Researcher: The target is an organic solvent tolerance-like N-terminal domain-containing protein from Spirochaetia.

Target sequence: MKKFTFLLTMLVLSALPLFCEDISFSGGYTRMNMQEGKEVITLGNKALVTVGSLTLKADSIELSGDNFKYVNCTGSVSVEDPERGFSLVSKNLYYDRTKKLIIVNSWVELQDTTNEVSASGAWLEFDMENGTIRMQIHVRLFNNTDDGPMVCKAETVEFDRSGQTLRLLGDATIEWKEDTYQAQVISVDLETKEIKMDGSIRGTVHG

Starting minibinder: NEEERLKAAARKKEKEIFRKQRLALLKIVRAEEGREKLAEKYKNLFLQFFELVASKKSFAQKLKEYAEIESEVDEILQ

Predicted structure:
């Protein structure tokens, strides 16, 4: 019974694999510090890093942390993930491989090919695990609907890709099908096209 | 009538430019050289297009200006 219990425990432990995707990299040059506990890889001169379906390119990329979980991109940053259906460009980018979290603290342009969304702003958080995007600072967003483009402005935009909801916060405006909507907060269900507004509500609707 | 036809033409052009801009961003992402300059050009075209779509200009005027934006996007795609 002890051998069977030990074997079952080992099978359970082996069935909970460590959840880091393989990482590969290349660049024009590489600098490595492999000091134990301080491992860092610096890639320069058009660096490229691939993690599963995610491809990151920049002038320089630094890999650090346990199992190189932190990816820090600087200069002419671009990202493509065809399986998740997005691409972006920016001036800098931080990626945490264990959280699957992208953070951009600079101008950023995002294309979501799956949902036909294009957006720009000066801050981005993309939780790729949960499919949620938060963009901030003078956000401009298109959603290309069957009924024409939905054109959105806000100080903050929260996009839930799995829930198909769009939330606009801070002097929010939507222009869609020649109608206009303005409020402090606007929520849109992208599947039903229901729009909810709160705070200083104004609008123009065409017959 | 003419207004309905201009509106339909503008919507068709908007869809074309939106598709081309998505392809242009993919080309920029995949570029090995000139990416920063292309990305800045793309950003400027995105902002021009966004403001034009959101504007209250007539559909006739929008069509004229869409043609200029499309030409610039086509340069990226070449």
């Amino acid at each position: 019974m002890k051998k069977f219990t030990f074997l079952l425990t080992m099978l359970v432990l082996s069935a909970l694999p460590l959840f880091c995707e393989d990482i590969s990299f290349s660049g024009g040059y590489t600098r490595m510090n492999m000091q134990e506990g301080k491992e860092v890889i610096t890639l320069g001169n058009k660096a490229l890093v691939t993690v599963g379906s995610l491809t990151l390119k920049a002038d320089s990329i630094e890999l650090s942390g346990d199992n190189f979980k932190y990816v820090n991109c600087t200069g002419s940053v671009s990202v493509e993930d065809p399986e998740r259906g997005f691409s972006l460009v920016s001036k800098n980018l931080y990626y945490d491989r264990t959280k699957k979290l992208i953070i951009v603290n600079s101008w950023v342009e995002l294309q979501d090919t799956t949902n036909e969304v294009s957006a720009s702003g000066a801050w981005l958080e993309f939780d790729m695990e949960n499919g949620t995007i938060r963009m901030q600072i003078h956000v401009r967003l298109f959603n290309n609907t069957d009924d024409g483009p939905m054109v959105c402005k806000a100080e903050t935009v929260e996009f839930d890709r799995s829930g198909q909801t769009l939330r606009l916060l801070g002097d929010a405006t939507i222009e869609w099908k020649e109608d206009t909507y303005q409020a402090q907060v606007i929520s849109v269900d992208l599947e039903t096209k229901e729009i909810k507004m709160d705070g200083s509500i104004r609008g123009t609707v065409h017959g | 009538n003419e207004e309905e036809r201009l509106k339909a033409a503008a919507r068709k052009k908007e869809k074309e430019i939106f598709r081309k801009q998505r392809l242009a961003l993919l080309k920029i992402v995949r570029a090995e050289e000139g990416r920063e300059k292309l990305a800045e050009k793309y950003k400027n075209l995105f902002l021009q297009f966004f403001e034009l779509v959101a504007s209250k200009k007539s559909f006739a005027q929008k069509l004229k200006e869409y043609a200029e934006i499309e030409s610039e996007v086509d340069e990226i795609l070449q």

Modeller: All structures and outcomes here are computed predictions, with no measured affinities behind them.

Researcher: The first candidate is L47Y, in the binder's second helix, where leucine rests against target R140. What happens?

Modeller: Predicted binding is far weaker, and no reliable bound arrangement emerges. The bulky ring may fit poorly beside R140. The starting design remains the current lead.

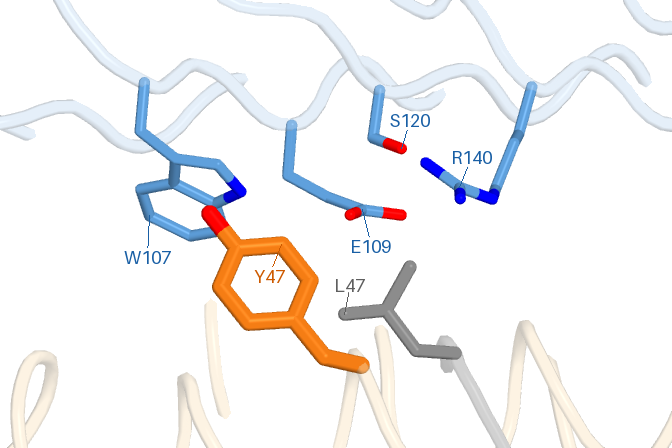
L47Y overlaid on the earlier pose near target W107, E109, S120 and R140, with the old side chain gray, the new one orange and target residues blue. In every panel, a dashed line is a polar contact in that particular model; the text follows the consensus of the predictions, so the two can differ.

Researcher: What about V29L? This first-helix valine lies against target S78 and E80 and hydrogen-bonds to S78 through the backbone.

Modeller: It is predicted to destabilize the complex severely, leaving the binder's placement uncertain. Leucine branches farther from the backbone than valine, which may suit these target strands badly.

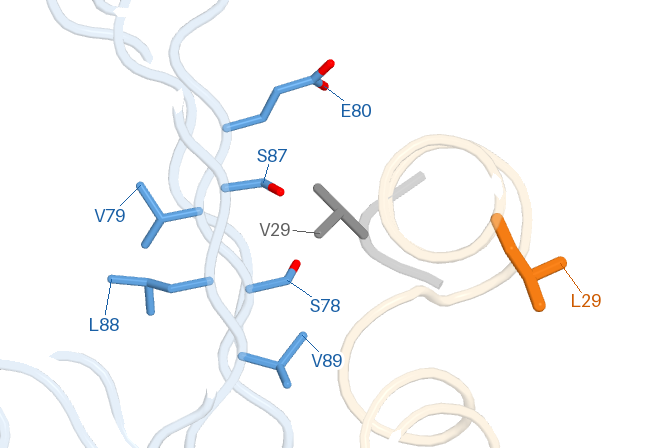
V29L overlaid on the earlier pose, beside target S78, E80, S87 and V89.

Researcher: And E51D, at a second-helix position with no lasting target contact?

Modeller: That is predicted to impair binding greatly, again without a dependable pose. Aspartate is shorter and less favorable in helices, but the contacts offer no explanation.

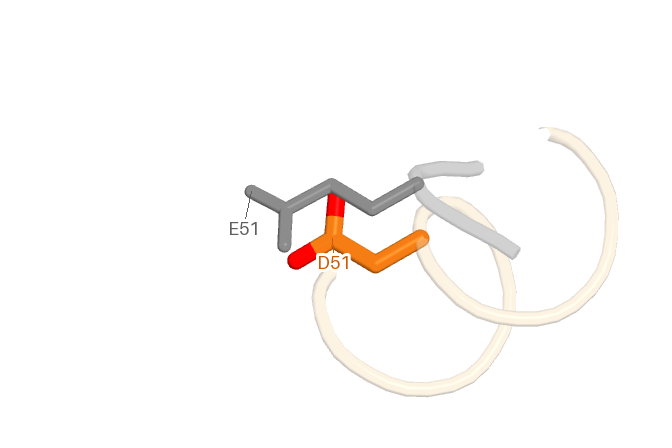
E51D overlaid on the earlier pose, with no target residue close enough to draw.

Researcher: L47E puts an acid in place of the leucine against target R140. How does it fare?

Modeller: Predicted binding is much weaker, with no convincing docked structure. A nearby opposite charge apparently does not guarantee a useful salt bridge.

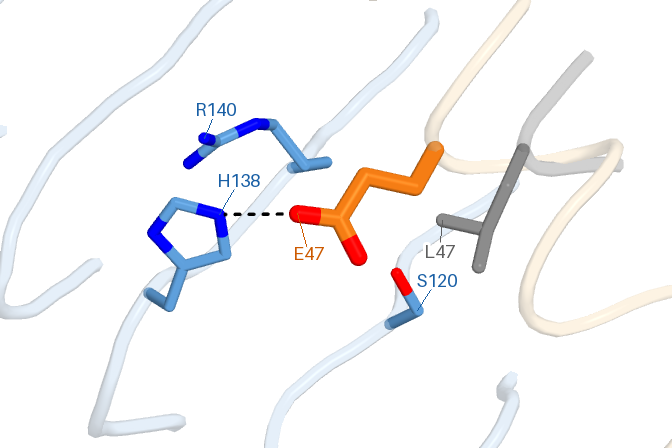
L47E near target S120, H138 and R140.

Researcher: Next is Q21L, in the first helix, where glutamine only grazes target Q111.

Modeller: This is predicted to boost binding greatly, and it becomes the current lead. Leucine still only grazes Q111, but binder L25, E33 and A39 gain contacts with target E109, K46 and V89, respectively. Binder R35 is no longer crowded against the like charge of target K57, while binder F18 and V53 lose target E116 and P149. Leucine may steady the helix or adjust its seating, so the benefit looks indirect.

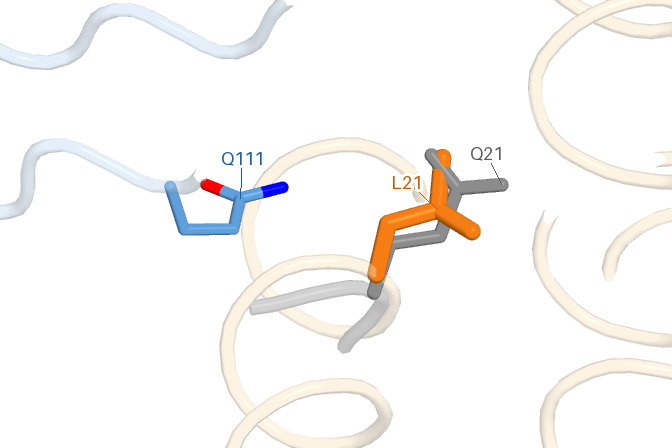
Q21L beside target Q111.

Researcher: With Q21L carried forward, what does A8K do? That first-helix alanine has no stable target contact.

Modeller: Predicted binding is essentially unchanged. Lysine finds no partner either, and the change is not kept.

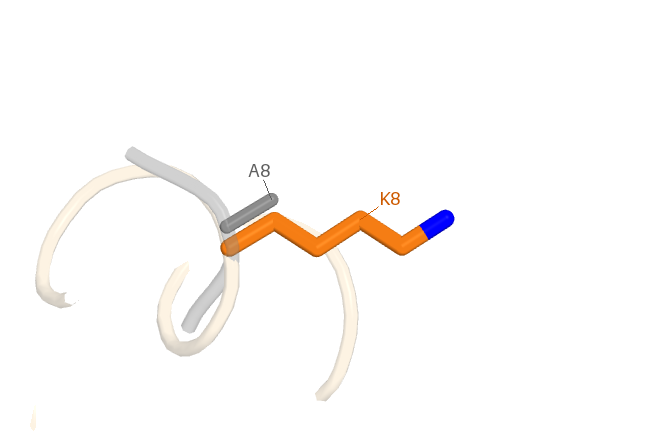
A8K, with no target residue close enough to draw.

Researcher: Suppose L47E is made on the current lead, where leucine still meets target R140?

Modeller: This time predicted binding holds level, and the lead stays. Glutamate only brushes R140, while binder L25 picks up target L110. Since Q21L is the only difference from the earlier attempt, it seems to make the interface more forgiving.

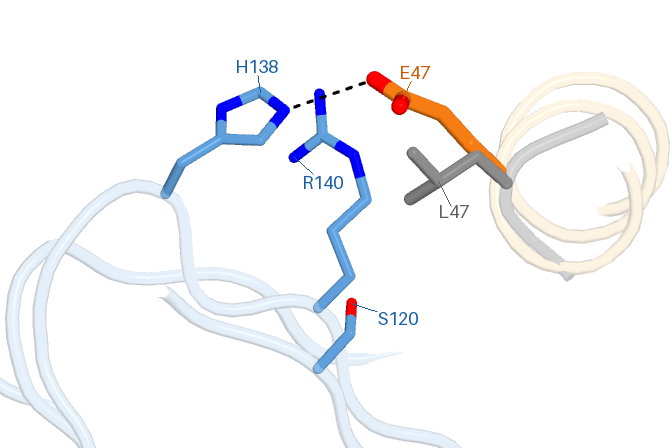
L47E near target S120, H138 and R140.

Researcher: How about E14D, where the first-helix glutamate skims target P149?

Modeller: It makes little predicted difference. Aspartate settles against P149 while binder L47 loses target R140, perhaps an even trade.

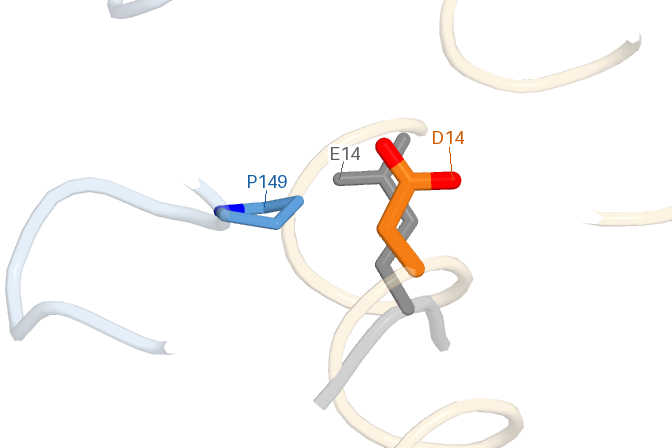
E14D beside target P149.

Researcher: Its neighbor K15 lightly touches target N144, T145 and D146. What does K15M do?

Modeller: The complex is predicted to be about as stable. Methionine lies against target G148 and binder L25 reaches target L110, but neither contact seems to add much.

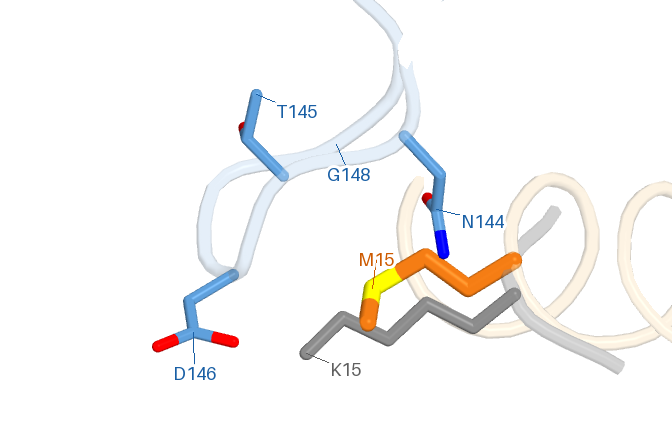
K15M near target N144, T145, D146 and G148.

Researcher: F59L is in the third helix, where phenylalanine just reaches target E178.

Modeller: Predicted binding hardly moves. Leucine has no lasting target contact, and binder R11 gains target G148. The ring appears dispensable.

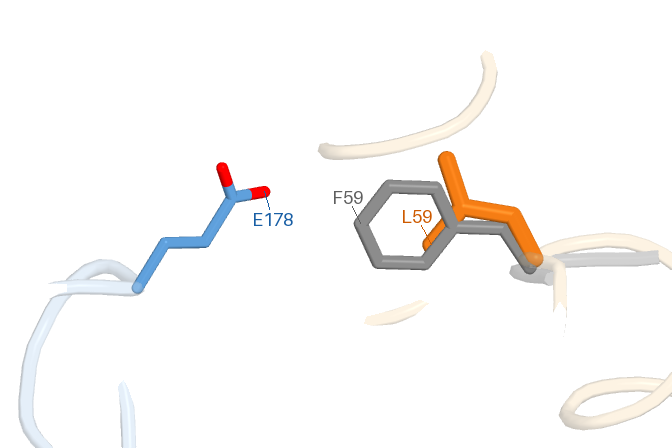
F59L near target E178.

Researcher: And L26H, replacing a first-helix leucine that leans on target E80?

Modeller: No real change in binding is predicted. Histidine hydrogen-bonds to E80, while binder E33 loses target K46. The new bond may merely substitute for the old packing.

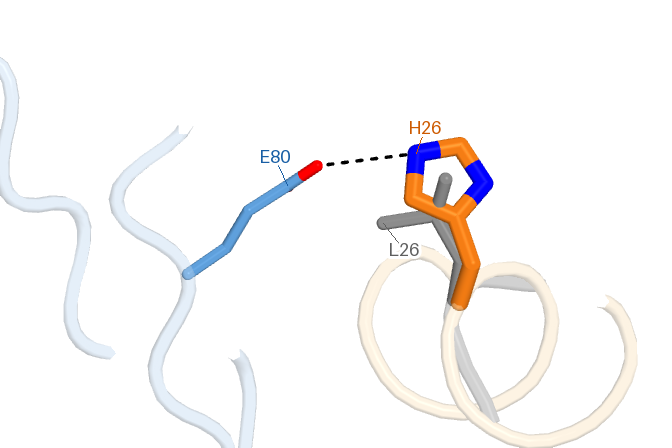
L26H beside target E80.

Researcher: K15R keeps the charge of the lysine that skims target N144 through D146. What follows?

Modeller: Predicted binding is similar. Arginine forms no persistent contact, even with acidic D146 nearby.

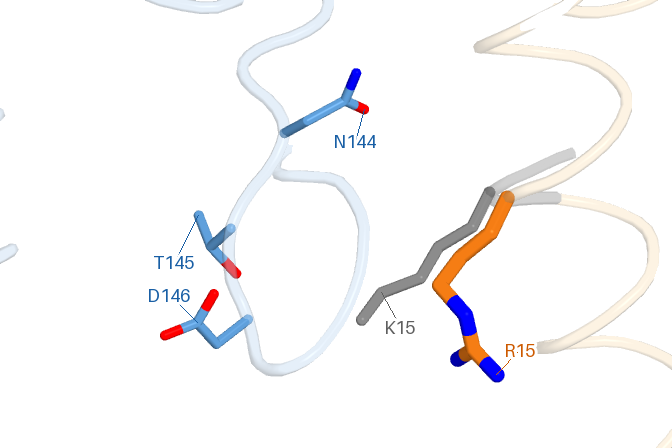
K15R near target N144, T145 and D146.

Researcher: What if E14Q removes the charge from the glutamate grazing target P149?

Modeller: It is predicted to leave binding much as it is. Glutamine rests on P149, binder L25 gains target L110, and binder A39 loses target W107. Charge seems unimportant at this position.

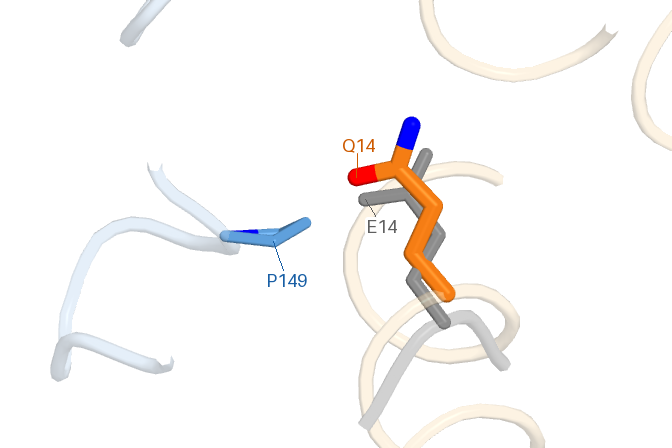
E14Q beside target P149.

Researcher: And K15L, at the lysine loosely touching target N144 through D146?

Modeller: Predicted binding is again level, with leucine only brushing N144. Basic and nonpolar side chains fare alike, suggesting this position contributes little. The lead still carries only Q21L.

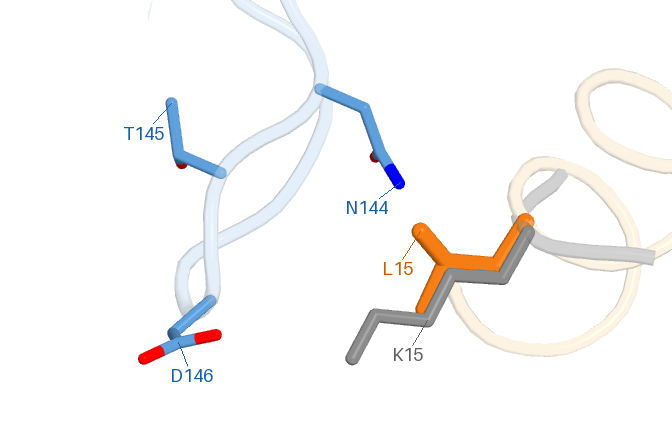
K15L near target N144, T145 and D146.

Researcher: E32V changes the loop after the first helix, where glutamate sits at the fringe of target K46 and K57.

Modeller: It is predicted to diminish binding and is dropped. Valine just touches K46, and binder E33 loses that lysine, although binder F18 and L25 gain target E116 and L110. Removing an acid near these lysines may cost electrostatic attraction, or valine may suit the loop poorly.

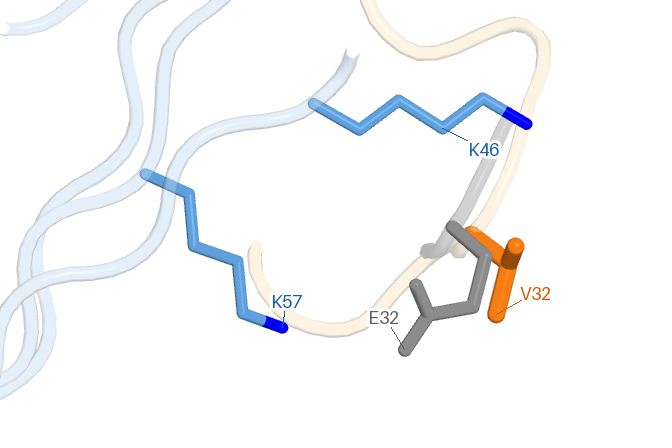
E32V near target K46 and K57.

Researcher: What about V29I, at the valine that contacts target S78 and E80 and makes a backbone hydrogen bond to S78?

Modeller: Predicted stability is about the same, so valine stays. Isoleucine nestles against target S78, S87 and V89, the backbone bond moves to target K57, and binder L25 loses target E109. Isoleucine shares valine's early branching, which may explain the tolerance, although leucine was tried without Q21L, so the comparison is imperfect.

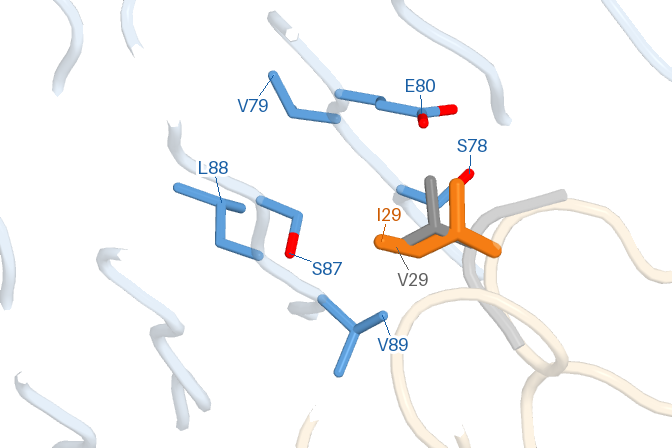
V29I beside target S78, E80, S87 and V89.

Researcher: F50V shrinks a second-helix residue spread across target R140, L141, F142, V151, C152 and K153. How does it do?

Modeller: It is predicted to improve binding and becomes the current lead. Valine keeps R140, F142 and V151. Binder R11 gains target P149, and binder F18 and R22 gain target E116. Meanwhile, binder R22 and L26 lose target T113 and E80, and binder Y42 loses its hydrogen bond to target Q111. The smaller side chain may let the helices settle more comfortably on the strands.

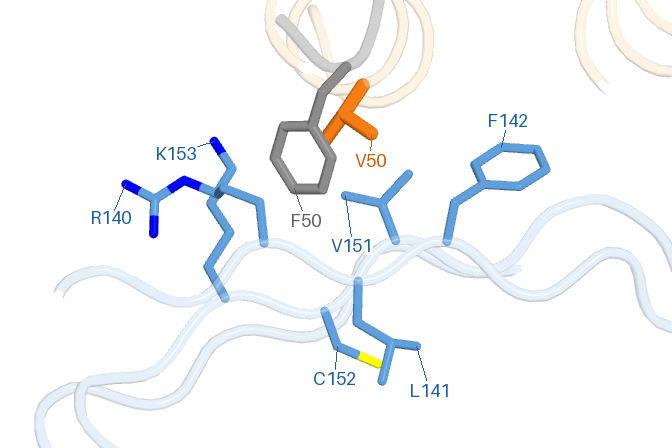
F50V beside target R140, L141, F142, V151, C152 and K153.

Researcher: Which design is best overall?

Modeller: The one carrying Q21L and F50V. Its modelled interface is confident, and its predicted binding is far stronger than the starting design's.

Final sequence: NEEERLKAAARKKEKEIFRKLRLALLKIVRAEEGREKLAEKYKNLFLQFVELVASKKSFAQKLKEYAEIESEVDEILQ

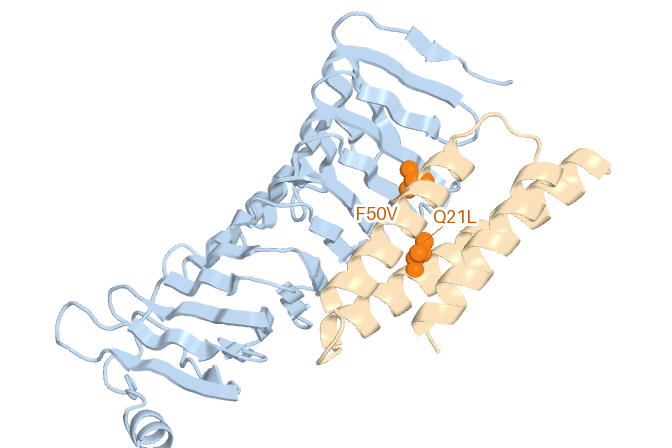
The final complex, with the target pale blue, the binder pale orange and the side chains at changed positions 21 and 50 as orange spheres.

Researcher: What does this target want from a binder?

Modeller: The predictions favor nonpolar side chains laid across its strands. Binder F18, F46, F49, V50 and V53 gather around target F142, with V50 and V53 also covering V151. Binder L25 and A39 meet target V89, and V29 sits by target S78. Most of these positions were never varied, so their roles are inferred from the model.

Complementary charges surround that packing. Binder K7 and R11 pair with target E178, R22 with target E116, and R30 with target E80. Binder E33 pairs with target K46, and binder E51 with target R140 and K153.

Among the positions varied, the predictions favor leucine at 21, compact valine at 50, valine or isoleucine at 29, and retaining glutamate at 32. Binder positions 8, 14, 15, 26 and 59 tolerate the changes tried. The predictions argue against E32V and, at least on the starting design, against V29L, L47Y, L47E and E51D. As L47E shows, the cost of a change can depend on the rest of the binder.